Interviewer: The target is phosphoglycolate phosphatase from Paenibacillus: MLLKRKIIENQSHWGTTCRHIHITQGSSTLVILFPGKSYSCDRSLLYYATQSALEKGNDVLQLEYGYQAARTELESDQMDILVKECTEVIRQSNAYNYTNYTSISKSLGTVVAGGVFDQYKALPVRHLFLTPLDQTLPYITQSQGLLLYGTDDPMFSQISREKVKHLQQMETIVLPEANHSLESSNTEKSLQFLRQVVIQYNEFL

The starting design is a 73-residue minibinder: EDLLAILAAVRASEEGKDSRTFDDVMRFFDRQVAAAAKRQGNKSNIGTYWLIIAGARFEVTVTEREMAIVFLN

Folding the sequences together gives this model.
């Protein structure tokens, strides 16, 4: 039995080396985590996504964005750069011959994941979109999986919420009073939201 | 399900009994490797280590960018 943690170091457009984490245990399925704009894979939603995915016998790839590694900001015209760089890391992980992919993506990461997998339409991918953006909607409508958002999230409009409600291949879980981090001002309630999300991870993975 | 099997072996030890997650497992082996490297007089943890943890045998290989844990039995 082999458990491996590998650091994949790639140069980025922003000049700083990205450090992606590839965790392998011999699975034929790769779970890929796409961070948010300021929501790294170390933050609670994605930290527990890693734990759940590994407990379910998956391999895991944790992405890091170049602008975050460089301690700088993402400019509005640089989304294609993120998609290209994440695609390269995923291509490098293909040496493990994965037959199935699961994407767990957060906020900005939902748009990045959509863009990456739009290039690989034949690939069997299941998406779990956490706190998606309005910009994610074109990808959501052509994807299958699970979508979670909070009613107090200002980044996912009522128009987008109405459109996802009728999708046949996407299940929607709505967390009342949760914000864009799937939290509230009440600490105990925020822990309850996290518990609910982890339950969904375990059913989905 | 290699993580769960390795976690079970680690939790059978006194030093690893509170381990719950992948991070706990990796920190546990980081400590075991560091102790072994120190006993060997090594300046770094890079190398291959054969460890016995509560009767379970492990081969741990450490490089600059990787830790690989082989549960032997």
């Amino acid at each position: 039995m082999l458990l491996k943690r590998k650091i994949i170091e790639n140069q980025s457009h922003w000049g700083t080396t990205c450090r992606h984490i590839h965790i392998t245990q011999g699975s034929s399925t790769l779970v890929i985590l796409f961070p948010g704009k300021s929501y790294s894979c170390d933050r609670s939603l994605l930290y527990y996504a890693t734990q759940s995915a590994l407990e379910k016998g998956n391999d895991v790839l944790q992405l890091e964005y170049g602008y975050q590694a460089a301690r700088t900001e993402l400019e509005s015209d640089q989304m294609d750069i993120l998609v290209k760089e994440c695609t390269e890391v995923i291509r490098q992980s293909n040496a493990y011959n994965y037959t199935n992919y699961t994407s767990i993506s957060k906020s900005l990461g939902t748009v990045v994941a959509g863009g990456v997998f739009d290039q690989y339409k034949a690939l069997p991918v299941r998406h779990l979109f956490l706190t998606p953006l309005d910009q994610t909607l074109p990808y959501i409508t052509q994807s299958q999986g699970l979508l979670l958002y909070g009613t107090d999230d200002p980044m996912f409009s009522q128009i987008s919420r109405e459109k996802v409600k009728h999708l046949q291949q996407m299940e929607t879980i709505v967390l009342p009073e949760a914000n864009h981090s799937l939290e509230s001002s009440n600490t105990e309630k925020s822990l309850q939201f996290l518990r609910q999300v982890v339950i969904q991870y375990n059913e989905f993975l | 399900e290699d993580l769960l099997a390795i976690l079970a072996a680690v939790r059978a030890s006194e030093e690893g009994k509170d381990s719950r997650t992948f991070d706990d497992v990796m920190r546990f082996f980081d400590r075991q490797v560091a102790a072994a490297a120190k006993r060997q007089g090594n300046k770094s943890n890079i190398g291959t280590y054969w460890l016995i943890i509560a009767g379970a045998r492990f081969e741990v290989t450490v490089t600059e960018r990787e830790m690989a844990i082989v549960f032997l039995n």

Where do they meet?

Designer: The binder's third strand and the loop before it pair with the target's strand from M1 to I7. Two binder helices cover neighbouring target residues, including L3, I23, Q25 and L54. All structures and binding effects here are predictions, not experimental findings.

Interviewer: The first step is E66R, at a third-strand glutamate resting against target K4. Which way does predicted binding move?

Designer: Sharply downward, so the start remains the current lead. The variant has no reliable pose. Target K4 and K6 probably repel the added positive charge.

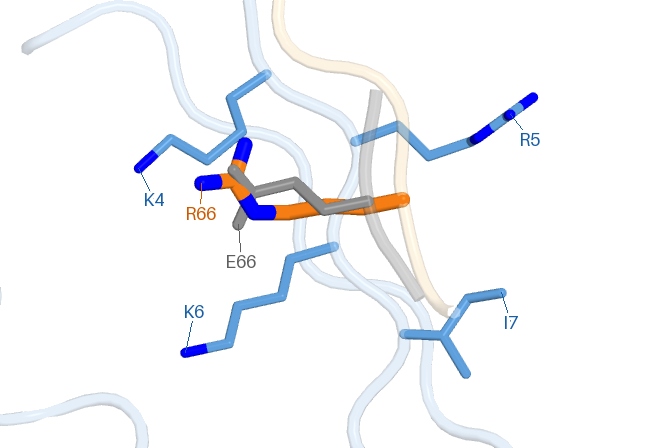
E66R overlaid on the earlier pose near target K4 to I7, with the old side chain gray, the new orange and target residues blue. Dashes in these pictures mark polar contacts in a single prediction; some don't hold up in repeat predictions, and the text doesn't count them.

Interviewer: Along that strand, F71 touches target M1 and pairs with its backbone. How does F71N stack up?

Designer: Roughly level in the predictions, and it isn't kept. Asparagine retains the backbone bond but loses the packing, and binder D23's hydrogen bond to target Y47 disappears. Neither lost contact seems essential.

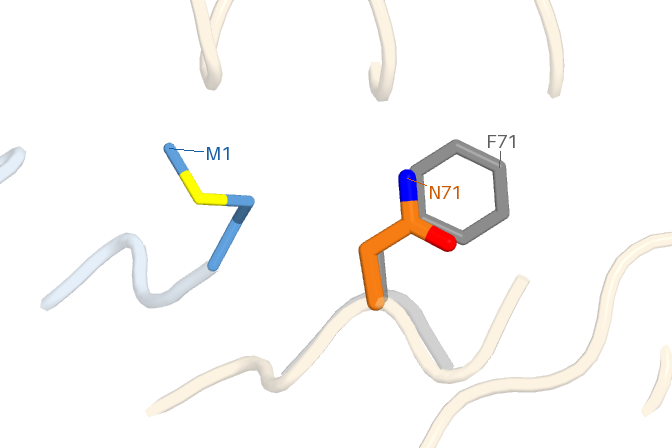
F71N beside target M1.

Interviewer: In the first helix, D2 touches target M1, L2 and Q25, and I6 touches target L3. Is D2L with I6E beneficial, detrimental or neutral?

Designer: Detrimental, as modelled, and the placement becomes uncertain. Leucine cannot make aspartate's hydrogen bond to the backbone of target L2, while glutamate brings charge to a hydrophobic contact. Either could be responsible.

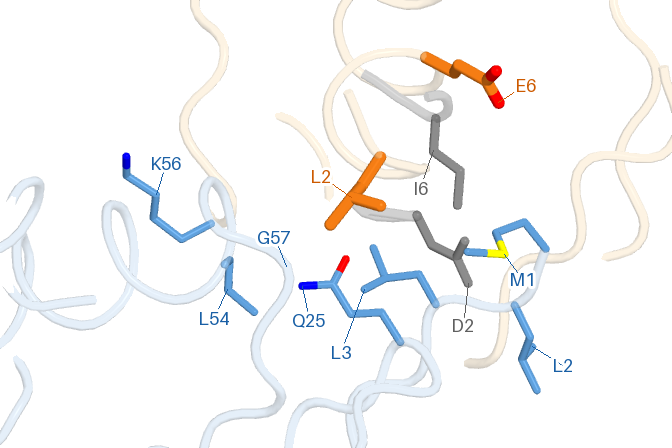
D2L and I6E near target M1, L2, L3 and Q25.

Interviewer: Binder E1 grazes target Q25 and E55 to G57. Loop residue R65 pairs with target I7's backbone and forms a salt bridge with E9. Does E1W with R65E damage binding?

Designer: It does; predicted binding suffers badly, and no dependable pose emerges. Repulsion between the new glutamate and target E9 is plausible, though the bulky tryptophan may contribute.

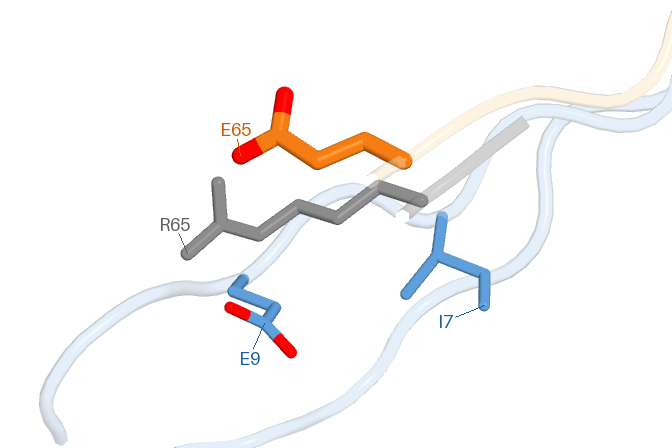
R65E beside target I7 and E9.

Interviewer: Binder M67 pairs with the backbone of target R5, as F71 does with M1. What's your verdict on M67R with F71E?

Designer: A large predicted hindrance, leaving no trustworthy contacts to inspect. The new charges may disturb strand pairing, especially arginine beside target R5, but their effects can't be separated.

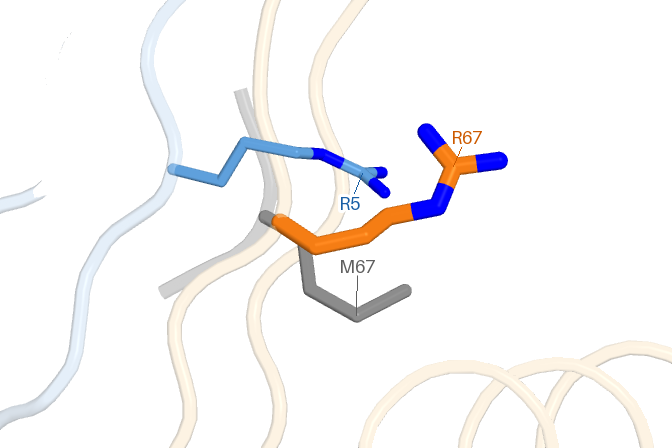
M67R overlaid on the earlier pose beside target R5.

Interviewer: I6T alone changes the isoleucine lying against target L3. Claim: it binds better than the current lead. Agree or disagree?

Designer: Disagree; it's predicted to bind worse. Threonine holds no steady target contact, and binder D2 and L3 lose their hold on target Q25. Binder T21 and M26 gain contacts with target Y47 and L3 respectively, apparently without compensating. Position 6 seems to need a larger hydrophobic side chain.

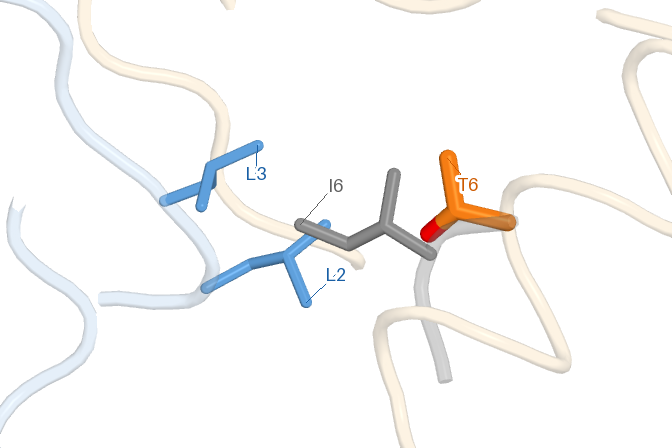
I6T near target L2 and L3.

Interviewer: D2T replaces the aspartate among target M1, L2 and Q25. In what direction, if any, does that move binding?

Designer: Strongly upward in the predictions, making this the current lead. Threonine keeps those neighbours, adds packing against target L3, and hydrogen-bonds to the backbone of Q25 instead of L2. A small, uncharged side chain probably suits this partly hydrophobic spot better than a carboxylate, which is costly to shield from water.

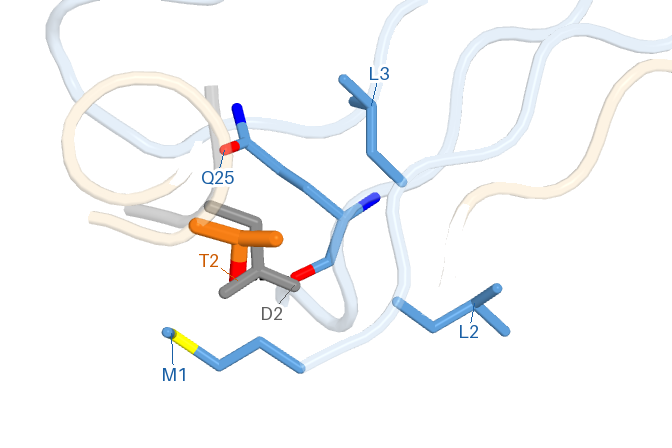
D2T among target M1, L2, L3 and Q25.

Interviewer: Binder L3 touches target L54 and bonds through its backbone to Q25. In the second helix, F22 sits against target L3, R5, I23 and L54. How does L3V with F22Y compare?

Designer: It's predicted to fall behind the current lead. Valine keeps the backbone bond but trades target L54 for L3 and Q25, while tyrosine loses target R5. Valine's shorter reach or tyrosine's hydroxyl may fit this hydrophobic patch poorly.

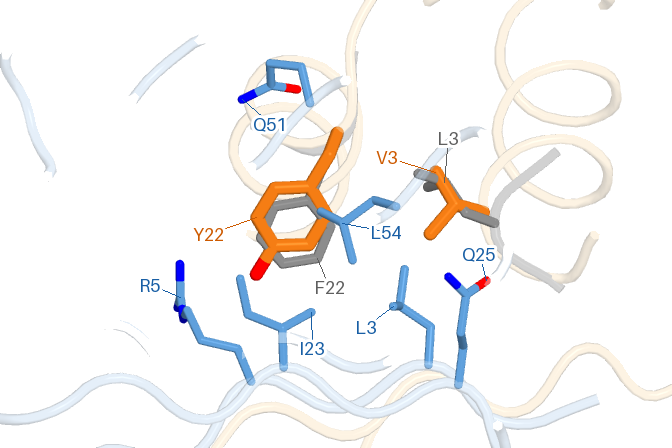
L3V and F22Y near target L3, R5, I23, Q25 and L54.

Interviewer: R65N replaces the arginine that forms the salt bridge with target E9. Which label fits: beneficial, detrimental or neutral?

Designer: Neutral, as computed, so arginine stays. Asparagine keeps the backbone bond to target I7, packs against it and hydrogen-bonds to E9. Binder E66 also gains a salt bridge with target K4. These contacts may offset the lost charge pair.

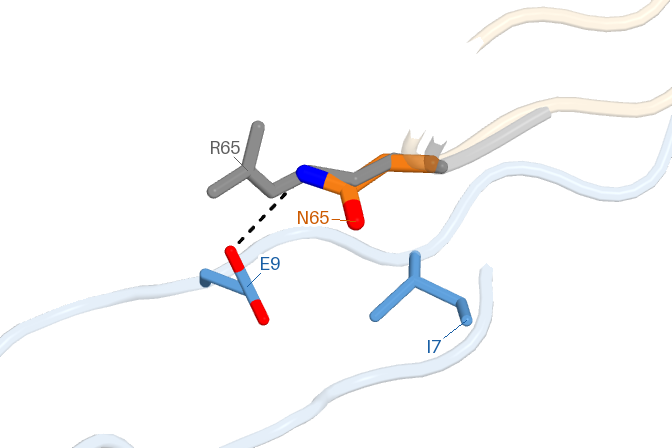
R65N beside target I7 and E9.

Interviewer: Binder T2 nestles among target M1, L2, L3 and Q25. Does trimming it with T2S do damage?

Designer: It doesn't; predicted binding is stable, and the current lead keeps threonine. Serine packs only against target Q25 but hydrogen-bonds to L2's backbone, while binder L3 gains contact with target L3. Small size and a hydroxyl may matter more than threonine's methyl group.

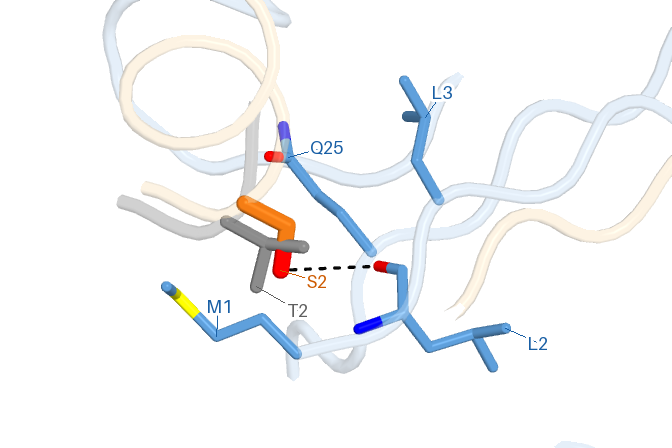
T2S among target M1, L2, L3 and Q25.

Interviewer: Binder E1 only brushes target Q25 and G57, and V70 lightly meets target M1 and L2. Is E1N with V70R a help, a hindrance or neither?

Designer: A predicted help, and both swaps join T2 in the current lead. Asparagine hydrogen-bonds to the backbones of target L54 and E55, near a helix end, while arginine still makes little contact. That suggests asparagine contributes, but neither swap is tested alone.

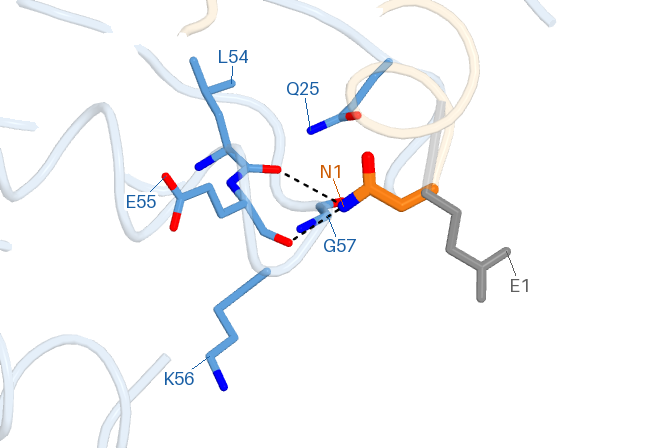
E1N near target Q25 and L54 to G57.

Interviewer: In the second helix, M26 leans on target R5. Suppose I claim that M26W binds better. Do you agree?

Designer: No; modelled binding is worse. Tryptophan touches target K4 as well as R5, and binder E66 reaches target K6. Those added contacts don't explain the decline, though the rigid ring may be harder to accommodate than flexible methionine.

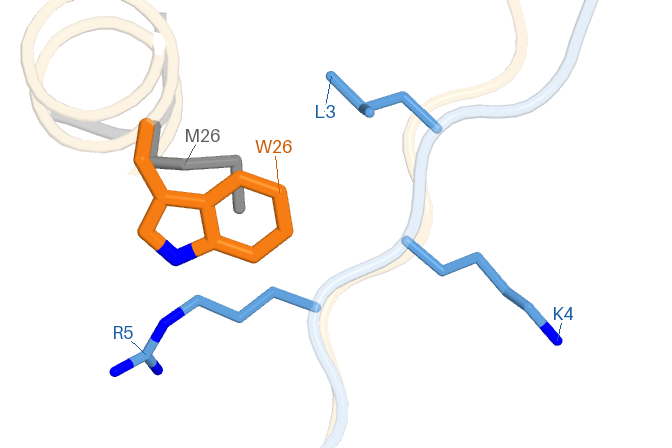
M26W near target L3, K4 and R5.

Interviewer: T2F replaces the threonine touching target M1, L2, L3 and Q25. Which way does this step go?

Designer: Steeply downward for predicted binding. Phenylalanine loses the packing against target L3 and the hydrogen bond to Q25's backbone. With serine tolerated, the likely problem is a bulky side chain lacking a hydroxyl.

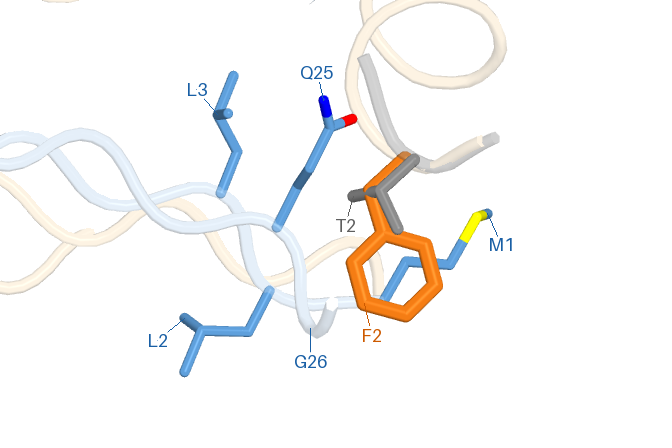
T2F among target M1, L2, L3, Q25 and G26.

Interviewer: W50, in the binder's first strand, has no lasting contact with the target. Where does W50P stand against the current lead?

Designer: About level, by prediction, and it isn't adopted. Proline has no lasting contact either, which probably explains that. Proline often disrupts strands, though, so this is no assurance about folding.

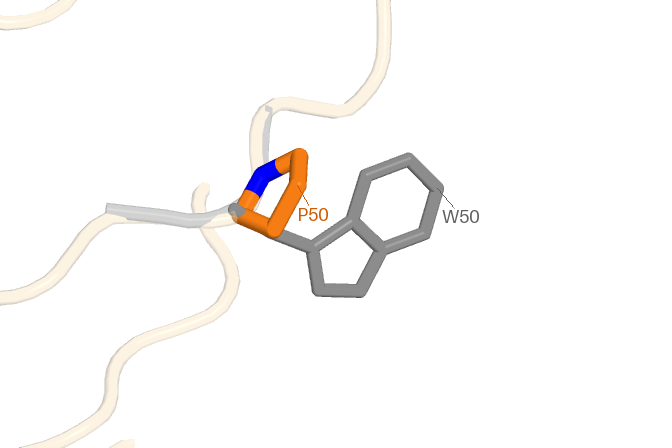
W50P, with no target residue close enough to show.

Interviewer: Binder N1 bonds to the backbones of target L54 and E55, while L4, in the first helix, skims E55. How would you label N1L with L4H?

Designer: Detrimental to computed binding. Leucine gives up those bonds and rests against target G57. Histidine packs against target E55 and bonds to its backbone. Losing asparagine's bonds may outweigh that gain, but either swap could carry the cost.

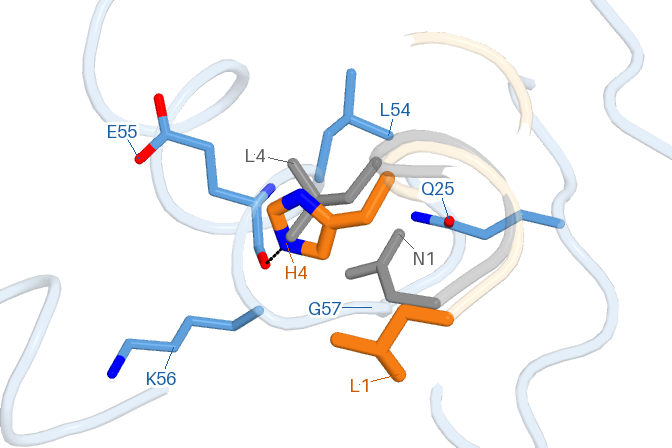
N1L and L4H near target Q25 and L54 to G57.

Interviewer: R65K changes the arginine contacting target I7 and E9. Does binding suffer?

Designer: No, it's expected to hold steady, and the current lead stands. Lysine preserves the backbone bond to target I7 and both the packing and salt bridge with E9, so it seems a fair substitute.

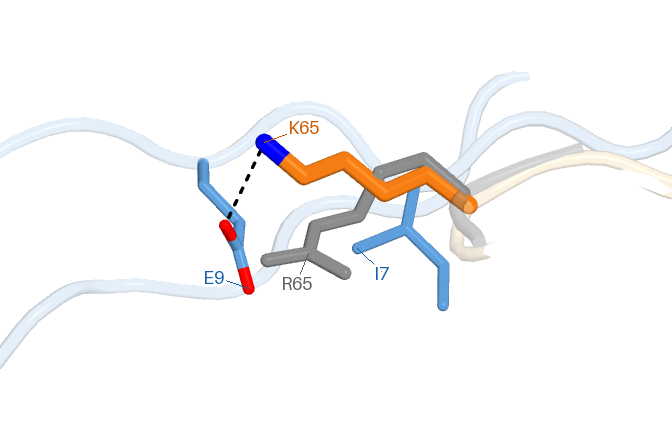
R65K beside target I7 and E9.

Interviewer: R65L replaces that same partner of target E9, and F71L replaces the ring against target M1. Your verdict on the pair?

Designer: A major predicted hindrance, with no convincing pose. Leucine at 65 offers target E9 no polar partner, unlike arginine, lysine or asparagine. Position 71's tolerance of asparagine points suspicion toward R65L, but doesn't clear F71L.

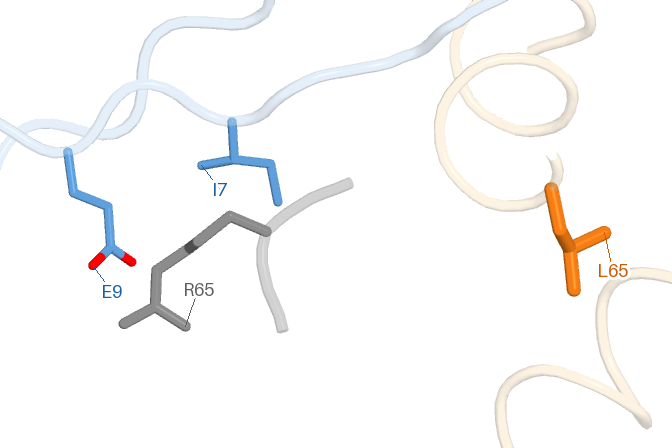
R65L overlaid on the earlier pose beside target I7 and E9.

Interviewer: Which design comes out best overall?

Designer: The one carrying E1N, D2T and V70R. It has a confidently modelled interface and is predicted to bind far better than the start: NTLLAILAAVRASEEGKDSRTFDDVMRFFDRQVAAAAKRQGNKSNIGTYWLIIAGARFEVTVTEREMAIRFLN

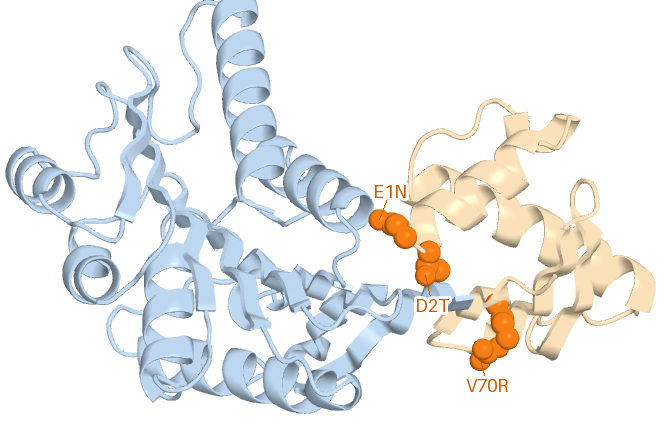
The final complex, with the target pale blue, the binder pale orange and the side chains changed by E1N, D2T and V70R as orange spheres.

Interviewer: What does this target want from a binder?

Designer: The predictions favor backbone pairing from binder positions 65, 67, 69 and 71 to the target's opening strand. Alongside that, binder L3, I6 and F22 cover the hydrophobic patch around target L3, I23 and L54, and binder M26 lies against target R5.

They also favor threonine or serine at position 2, glutamate at 66 beside target K4, and a positive or neutral hydrogen-bond donor at 65 facing target E9. Asparagine at 1 with arginine at 70 is favored as a pair.

They argue against large aromatic side chains at 2 or 26, polar ones at 6, and charges that match their target neighbours, most clearly arginine at 66.